Side-chain replacements in a nanobody against a Bacteroides DUF1810 protein

The target is a DUF1810 family protein from Bacteroides, possibly a single domain of it. Its site combines the helical residues K13, A14, K17, W37, Y38, Y50, M51, Y54, Y55, I99 and D100 with the loop residues Y32, H34, Y48, S49 and S97. The binder is a 116-residue nanobody (VHH). All structures and binding effects described here are computed predictions, not laboratory measurements.

Target sequence: MKNYKQEVERFRKAQEKDWETVREELVDGHKYGHWIWYIFPQLKGFGYSYMSEYYGIDGREEALAYYADDYLRDHLIEATSLVLNHKDKDIREIMGSDIDALKLKSSMTLFWEVTRNPLFKEVLDSFYGGVMDMKTKGYL

Starting binder sequence: QVQLQESGGGLVQAGGSLRLSCVASGRTSDLFPMVWFRQAPGKERKFVAAIFGDNEQYAESVKGRFTISRDNAKNTVHLQMNSLKPEDTAVYYCHSEDDRLDAEYWGKGTQVTVSS

Modelled complex:
Amino acid sequence: MKNYKQEVERFRKAQEKDWETVREELVDGHKYGHWIWYIFPQLKGFGYSYMSEYYGIDGREEALAYYADDYLRDHLIEATSLVLNHKDKDIREIMGSDIDALKLKSSMTLFWEVTRNPLFKEVLDSFYGGVMDMKTKGYL
Amino acid sequence: QVQLQESGGGLVQAGGSLRLSCVASGRTSDLFPMVWFRQAPGKERKFVAAIFGDNEQYAESVKGRFTISRDNAKNTVHLQMNSLKPEDTAVYYCHSEDDRLDAEYWGKGTQVTVSS
């Protein structure tokens, strides 16, 4: 049995280095850096790169462990809230590409499904017409 | 298109040092994650070190001996390899990915041979 409380430490380590830069970009309303994998995590198996493999969330249990970590939860909530401050923009403009906009959709679907925090659903409603990432739902 | 080219490999005695470089060219105005992998003959390609944002990661087998660094002005990533062991013998590959394009790039590799 994996110790997901220990496994999510990889996200904390990355965020300890990068969080202030990430926050500044989200306040500005445009993602410039390459941080999607460890700020808005998605399920494992959606990509083949080193970053996608290393930071892929291992199912519902790891998503819950991620959210139970105060540091990671508070950052996910703040990052999500900052995205919502830019409802006047197309999400592809905020995230810097079509692909990262799809990754955000996957992440928000994941955390809505496992936590029921309406903040994540609000992103889906505001930027994606209420449409969820069905691949993510199918794996949960 | 991004092209990656490794250099700095060669033959070195155990305990010695080498410095590998990976130069990125093409449409590379951004600071992509850069990852070093290595592949020994007949073995799987294995992670060595990564640099992304202000983060560095290392495989356990190289911690304390290898240092990854980046020169943004030259679009170059370096791998300083100290205290080399015969087990470090491999082709070393530079790898990068662009989250915005869901694209990944690989260099052709540079041979490192550590003699005992």

Numbering runs sequentially along each chain and follows no antibody scheme. Replacements are always in the binder, and each variant is built on and compared with the parent sequence, meaning the best design so far.

The binding prediction for D102I, in CDR3, is a large loss. In the parent sequence D102 rests against target I99, so a hydrophobic side chain might seem a natural partner, yet the variant cannot be placed reliably on the target. The aspartate may support the loop's shape or suit a partly exposed position, but the contacts do not settle this.

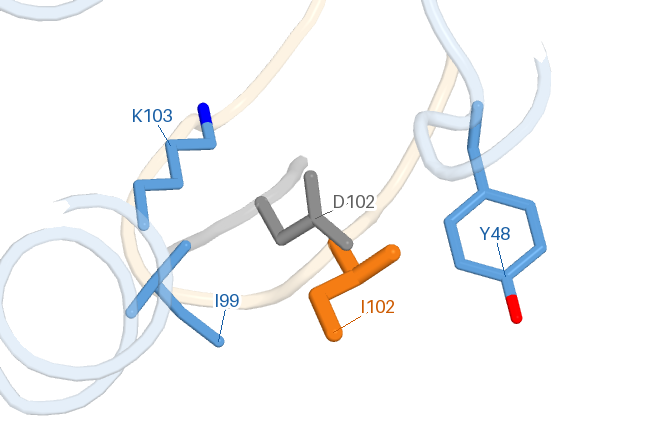
D102I is shown near target Y48, I99 and K103, with the old side chain gray, the new one orange and target residues blue. Here and below, any dashes link polar atoms that lie close in one sampled model; the description keeps to bonds found in a majority of the models.

Predicted binding after P33K/D54E is far worse than that of the parent sequence. P33 in CDR1 lies against target H34, W37 and M51, while D54 in CDR2 makes a backbone hydrogen bond to target D18 despite their like charges. The variant has no dependable binding geometry. Burying lysine in a largely nonpolar patch is a plausible cost, though the glutamate may contribute too.

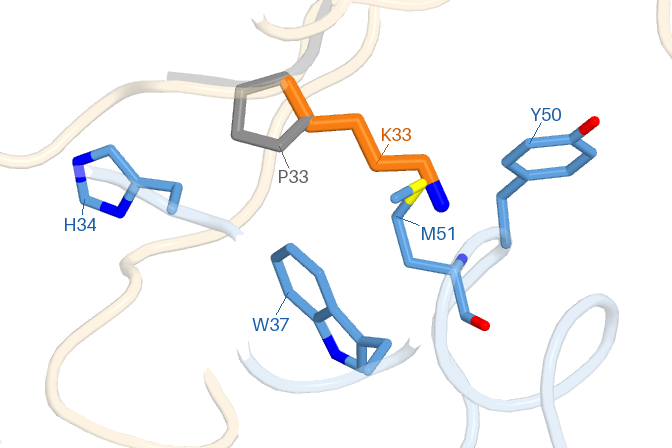
P33K is shown with target H34, W37, Y50 and M51, with the variant laid onto the earlier design's pose.

With F52D in place, the parent sequence is expected to be the better binder by a wide margin. The CDR2 phenylalanine sits against target Y38, M51 and Y55, and with aspartate there the complex becomes uncertain. This patch probably needs a broad nonpolar side chain and offers little to compensate a buried charge.

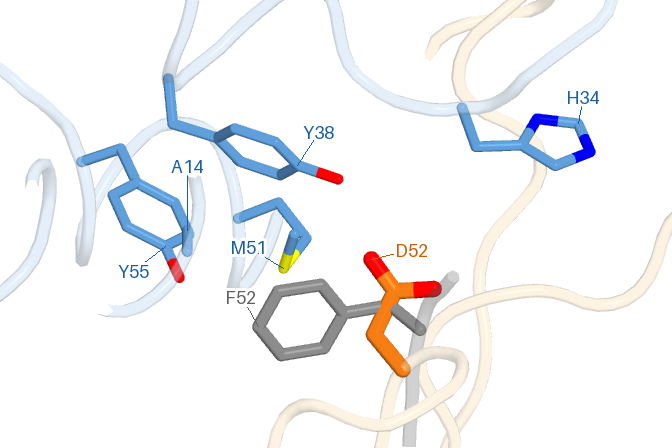
F52D is shown with target A14, H34, Y38, M51 and Y55.

Following P33V/N55L, the target is predicted to be bound better than by the parent sequence. V33 keeps only the contact with target M51, while binder F32 gains target W37. In CDR2, L55 gives up the asparagine's hydrogen bonds to target D18 and the A14 backbone but still lies against A14 and K17. Leucine plausibly suits the alanine and the hydrocarbon stem of the lysine.

Nearby, binder Q57 gains a hydrogen bond to target Y54. Binder F37 leaves target Y50, binder F52 leaves target Y38, and binder D54 loses its backbone hydrogen bond. The gain cannot be assigned to either replacement alone, and both enter the parent sequence.

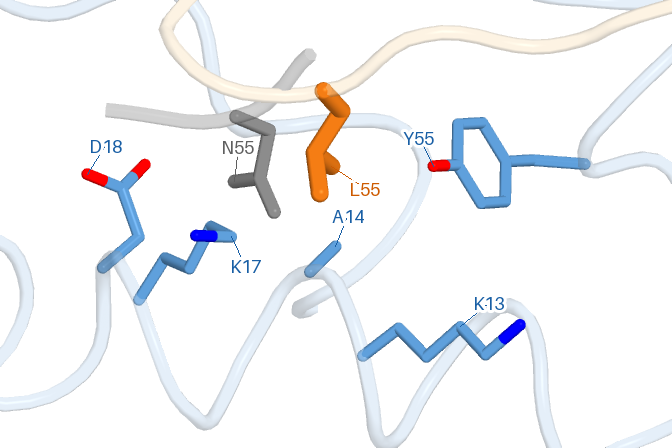
N55L is shown with target K13, A14, K17, D18 and Y55.

With the parent sequence as the baseline, V35H/D99S sharply lowers predicted affinity. V35 in CDR1 contacts target Y50, and D99 in CDR3 hydrogen-bonds to target H34 and lies against W37. No reliable placement emerges for the variant. Histidine may crowd the tyrosine, serine may be a poor substitute for the carboxylate, or both.

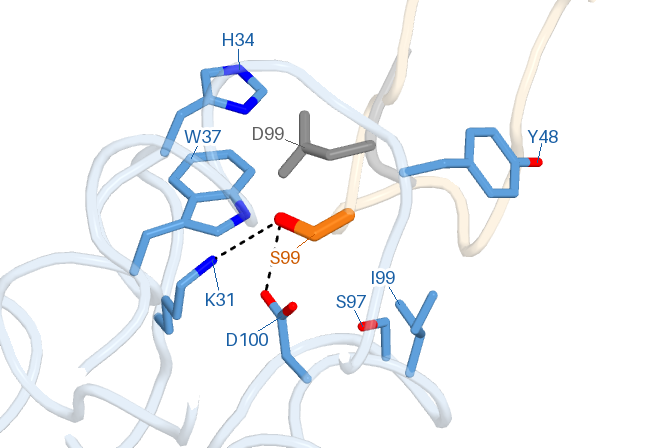
D99S is shown with target K31, H34, W37, Y48, S97, I99 and D100.

The computed result for E104Q, in CDR3, is a gain. The glutamate lies against target Y48, whereas the glutamine only brushes Y48 and S49. Elsewhere, binder V33 picks up target Y50 and binder D99 settles against target H34. Removing a charge at the rim may help the neighboring loops seat, since the new side chain itself adds little contact. E104Q is carried forward.

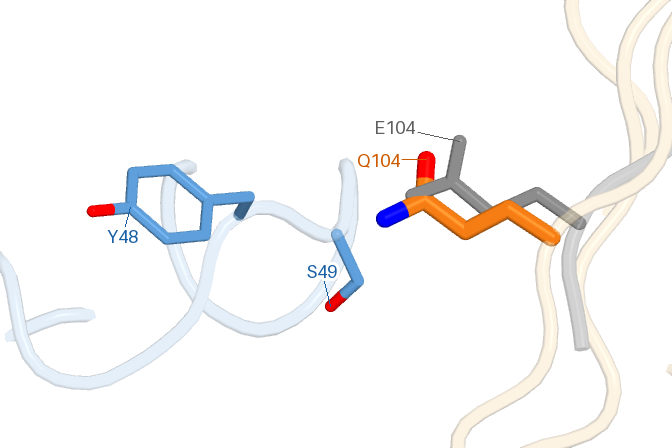
E104Q is shown with target Y48 and S49.

Modelled binding after D54G/Q57N is better than that of the parent sequence. Both positions are in CDR2. Binder D54 rests on target K17, which glycine hardly reaches. The shorter amide at binder position 57 moves its hydrogen bond from target Y54 to Y50 while staying against Y54. Asparagine may fit these tyrosines better, and glycine may ease the turn or remove a charge near target D18. Their contributions are not separated, and both join the parent sequence.

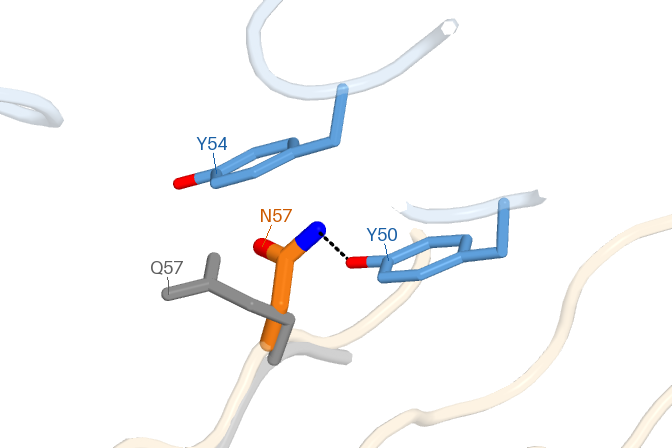
Q57N is shown with target Y50 and Y54.

If F32L/Q104E is adopted, the parent sequence is predicted to remain much the better binder. Leucine in CDR1 touches the same target residues as phenylalanine: H34, W37 and M51. The restored glutamate hydrogen-bonds to the target S49 backbone, and binder R100 gains target H34, but binder F52 loses target Y50 and Y54. The loss agrees with the earlier preference for glutamine at binder position 104, although leucine may also fill its patch less well than a ring.

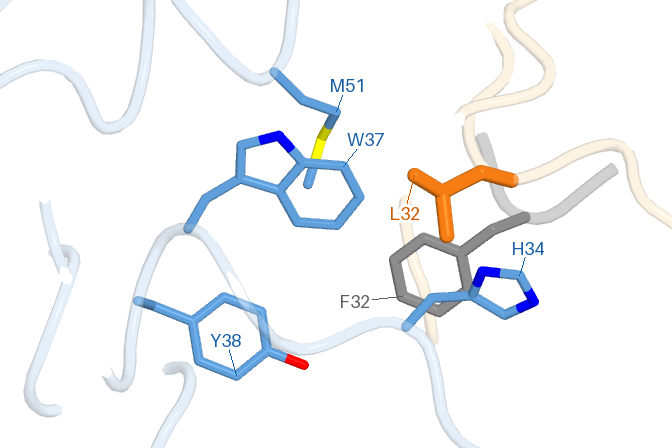
F32L is shown with target H34, W37, Y38 and M51.

After R100S/Q104G, the target is expected to be bound far worse than by the parent sequence. Both CDR3 residues are peripheral. R100 grazes target Y32, S97 and I99, serine still grazes the latter two, and G104 makes no lasting contact. Binder D99 gains a salt bridge to target K31 and a backbone hydrogen bond to K103, and binder E97 bonds to the target M51 backbone. However, binder F32 loses target M51 and binder V33 loses target Y50. The new polar contacts apparently do not make up for poorer CDR1 packing or a possibly looser CDR3.

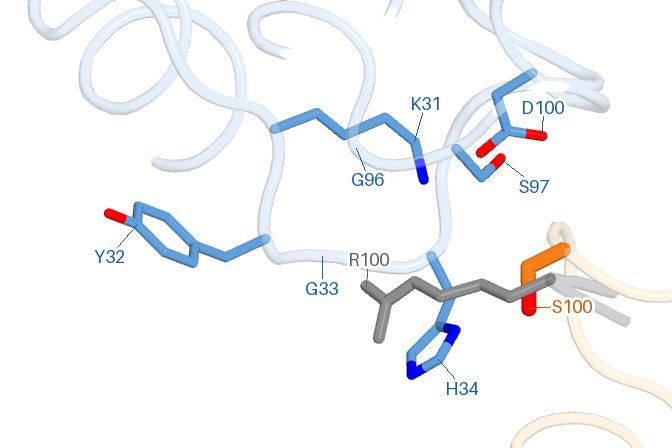
R100S is shown with target K31, Y32, G33, H34, G96, S97 and D100.

Relative to the parent sequence, D99W greatly lowers computed affinity. Tryptophan still lies against target H34 and W37 and removes the like-charge pairing with target D100, but the hydrogen bond to H34 is gone. This lone replacement suggests that a compact hydrogen-bonding group is worth more here than extra aromatic surface, even beside another acid.

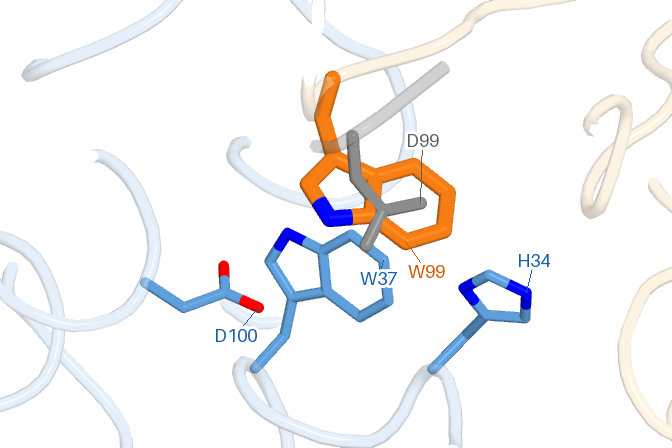
D99W is shown with target H34, W37 and D100.

The binding prediction for D30E/D102V is a loss. Either acid at position 30 in CDR1 only skims target H34, and valine touches target I99 as the aspartate does. The contacts therefore do not explain the result, though it echoes the earlier loss with a branched hydrophobic residue at binder position 102.

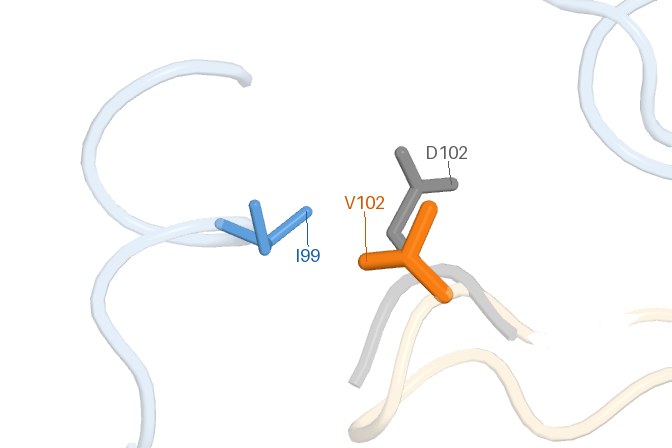
D102V is shown with target I99.

Predicted binding after F32Y/L101G falls far below that of the parent sequence. The new tyrosine hydrogen-bonds to the target H34 backbone and keeps H34 and W37, but loses M51. In CDR3, the leucine's light touch on target I99 becomes an equally light one between glycine and target S49. Binder N57 gains a hydrogen bond to target Y54, while binder F52 loses that tyrosine and binder D99 moves away from target W37 and D100. The hydroxyl may shift the ring, or glycine may loosen the loop.

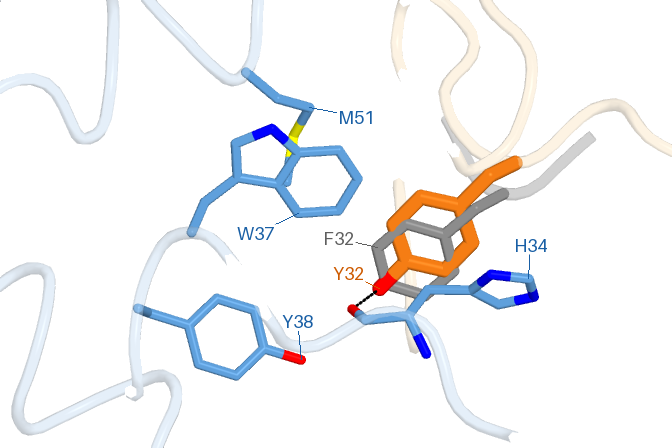
F32Y is shown with target H34, W37, Y38 and M51.

With D30H/D99L, the parent sequence is again expected to be far the better binder. H30 loses the aspartate's faint contact with target H34. Like tryptophan, L99 stays against target H34 and W37 and avoids the charge repulsion but lacks the hydrogen bond. This supports the inference that the bond matters, although H30 may share the blame.

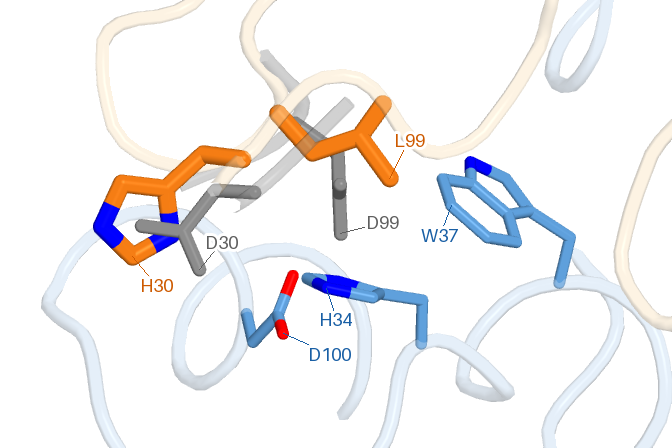
D99L and D30H are shown with target H34, W37 and D100.

Following L55P/D102S, modelled binding to the target is much worse than for the parent sequence. Proline keeps target A14 and K17 and adds K13, while serine nearly lets go of target I99. Binder F52 shifts toward target Y38 and away from Y50 and Y54. Proline's constrained backbone may reshape CDR2, but the loss of D102 could matter as well.

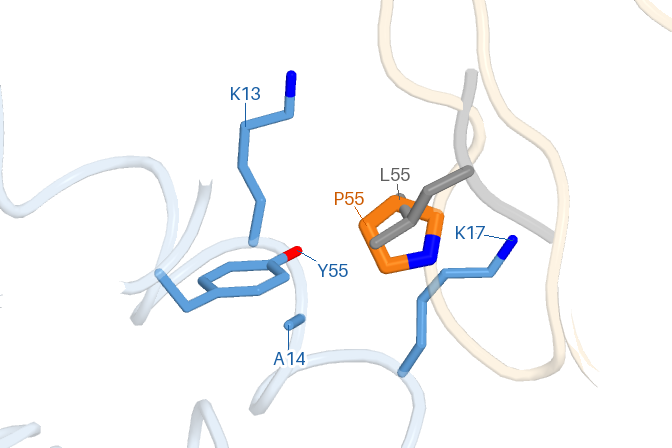
L55P is shown with target K13, A14, K17 and Y55.

Against the parent sequence, V33W/G54Q sharply lowers predicted affinity. Tryptophan extends the valine's contacts with target Y50 and M51 to W37 and S49, and glutamine rests on target K17. Binder E97 loses target Y50, and binder D99 moves away from target D100. The bulky indole may displace CDR3, or CDR2 may miss its glycine. Touching more of the target does not ensure a better fit.

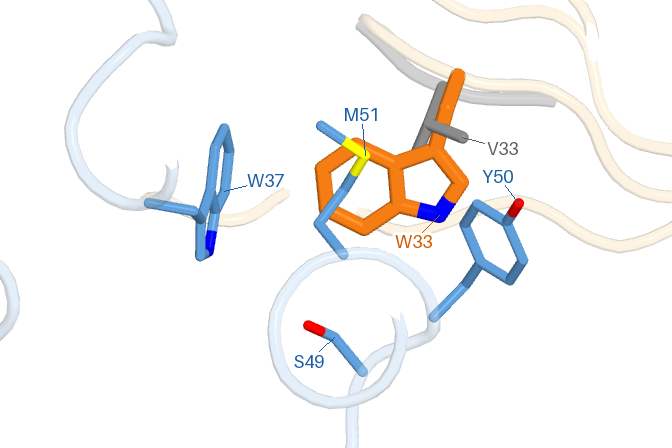
V33W is shown with target W37, S49, Y50 and M51.

The computed result for N57S is a loss. Asparagine hydrogen-bonds to target Y50 and lies against Y54, whereas serine makes only glancing contact with either. It is probably too short to do the same job.

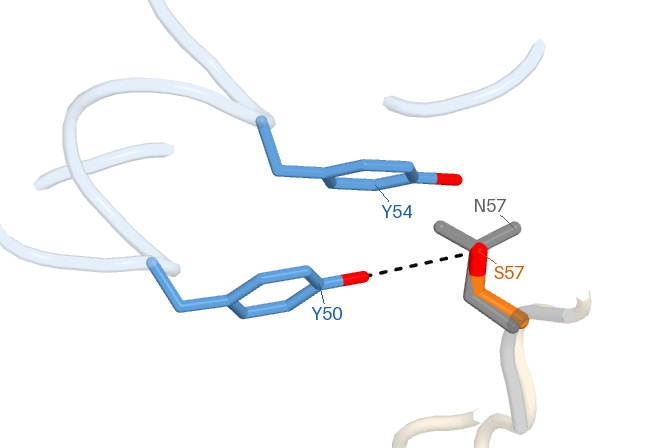
N57S is shown with target Y50 and Y54.

The best design overall carries P33V/D54G/N55L/Q57N/E104Q. Its predicted binding is far better than that of the starting nanobody, and its interface is modelled with confidence.

Final binder sequence: QVQLQESGGGLVQAGGSLRLSCVASGRTSDLFVMVWFRQAPGKERKFVAAIFGGLENYAESVKGRFTISRDNAKNTVHLQMNSLKPEDTAVYYCHSEDDRLDAQYWGKGTQVTVSS

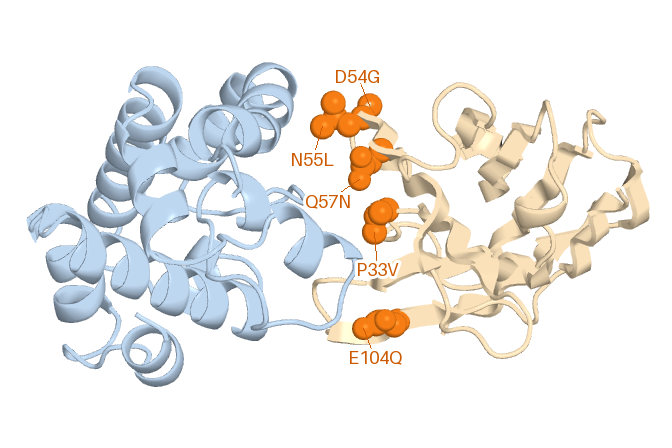
The final complex is shown with the target pale blue, the binder pale orange and the side chains that differ from the start as orange spheres.

The predictions favor a nonpolar core over the target's aromatic residues and M51. Binder F32 covers target H34, W37 and M51, and binder F52 covers target Y50, M51, Y54 and Y55. Binder V33, V35, A50 and framework F47 surround target Y50, while binder L55 lies on target A14 and K17. The main polar anchors are binder N57, whose amide bonds to target Y50, binder D99, whose carboxylate bonds to target H34, and binder E97, which bonds to the Y50 backbone. At the edges, the favored design has aspartate at binder position 102 beside target I99, neutral glutamine at 104 and glycine at 54.

Single replacements argue against an acid at binder position 52 or 104, serine at 57, tryptophan at 99 and isoleucine at 102. Paired replacements suggest, less firmly, avoiding charged or bulky residues at 33, changes to F32 or V35, proline at 55 and trimming CDR3 side chains to glycine or serine. Throughout, the predictions favor preserving the packing around target Y50 and M51 and the bond to target H34 over adding new contacts.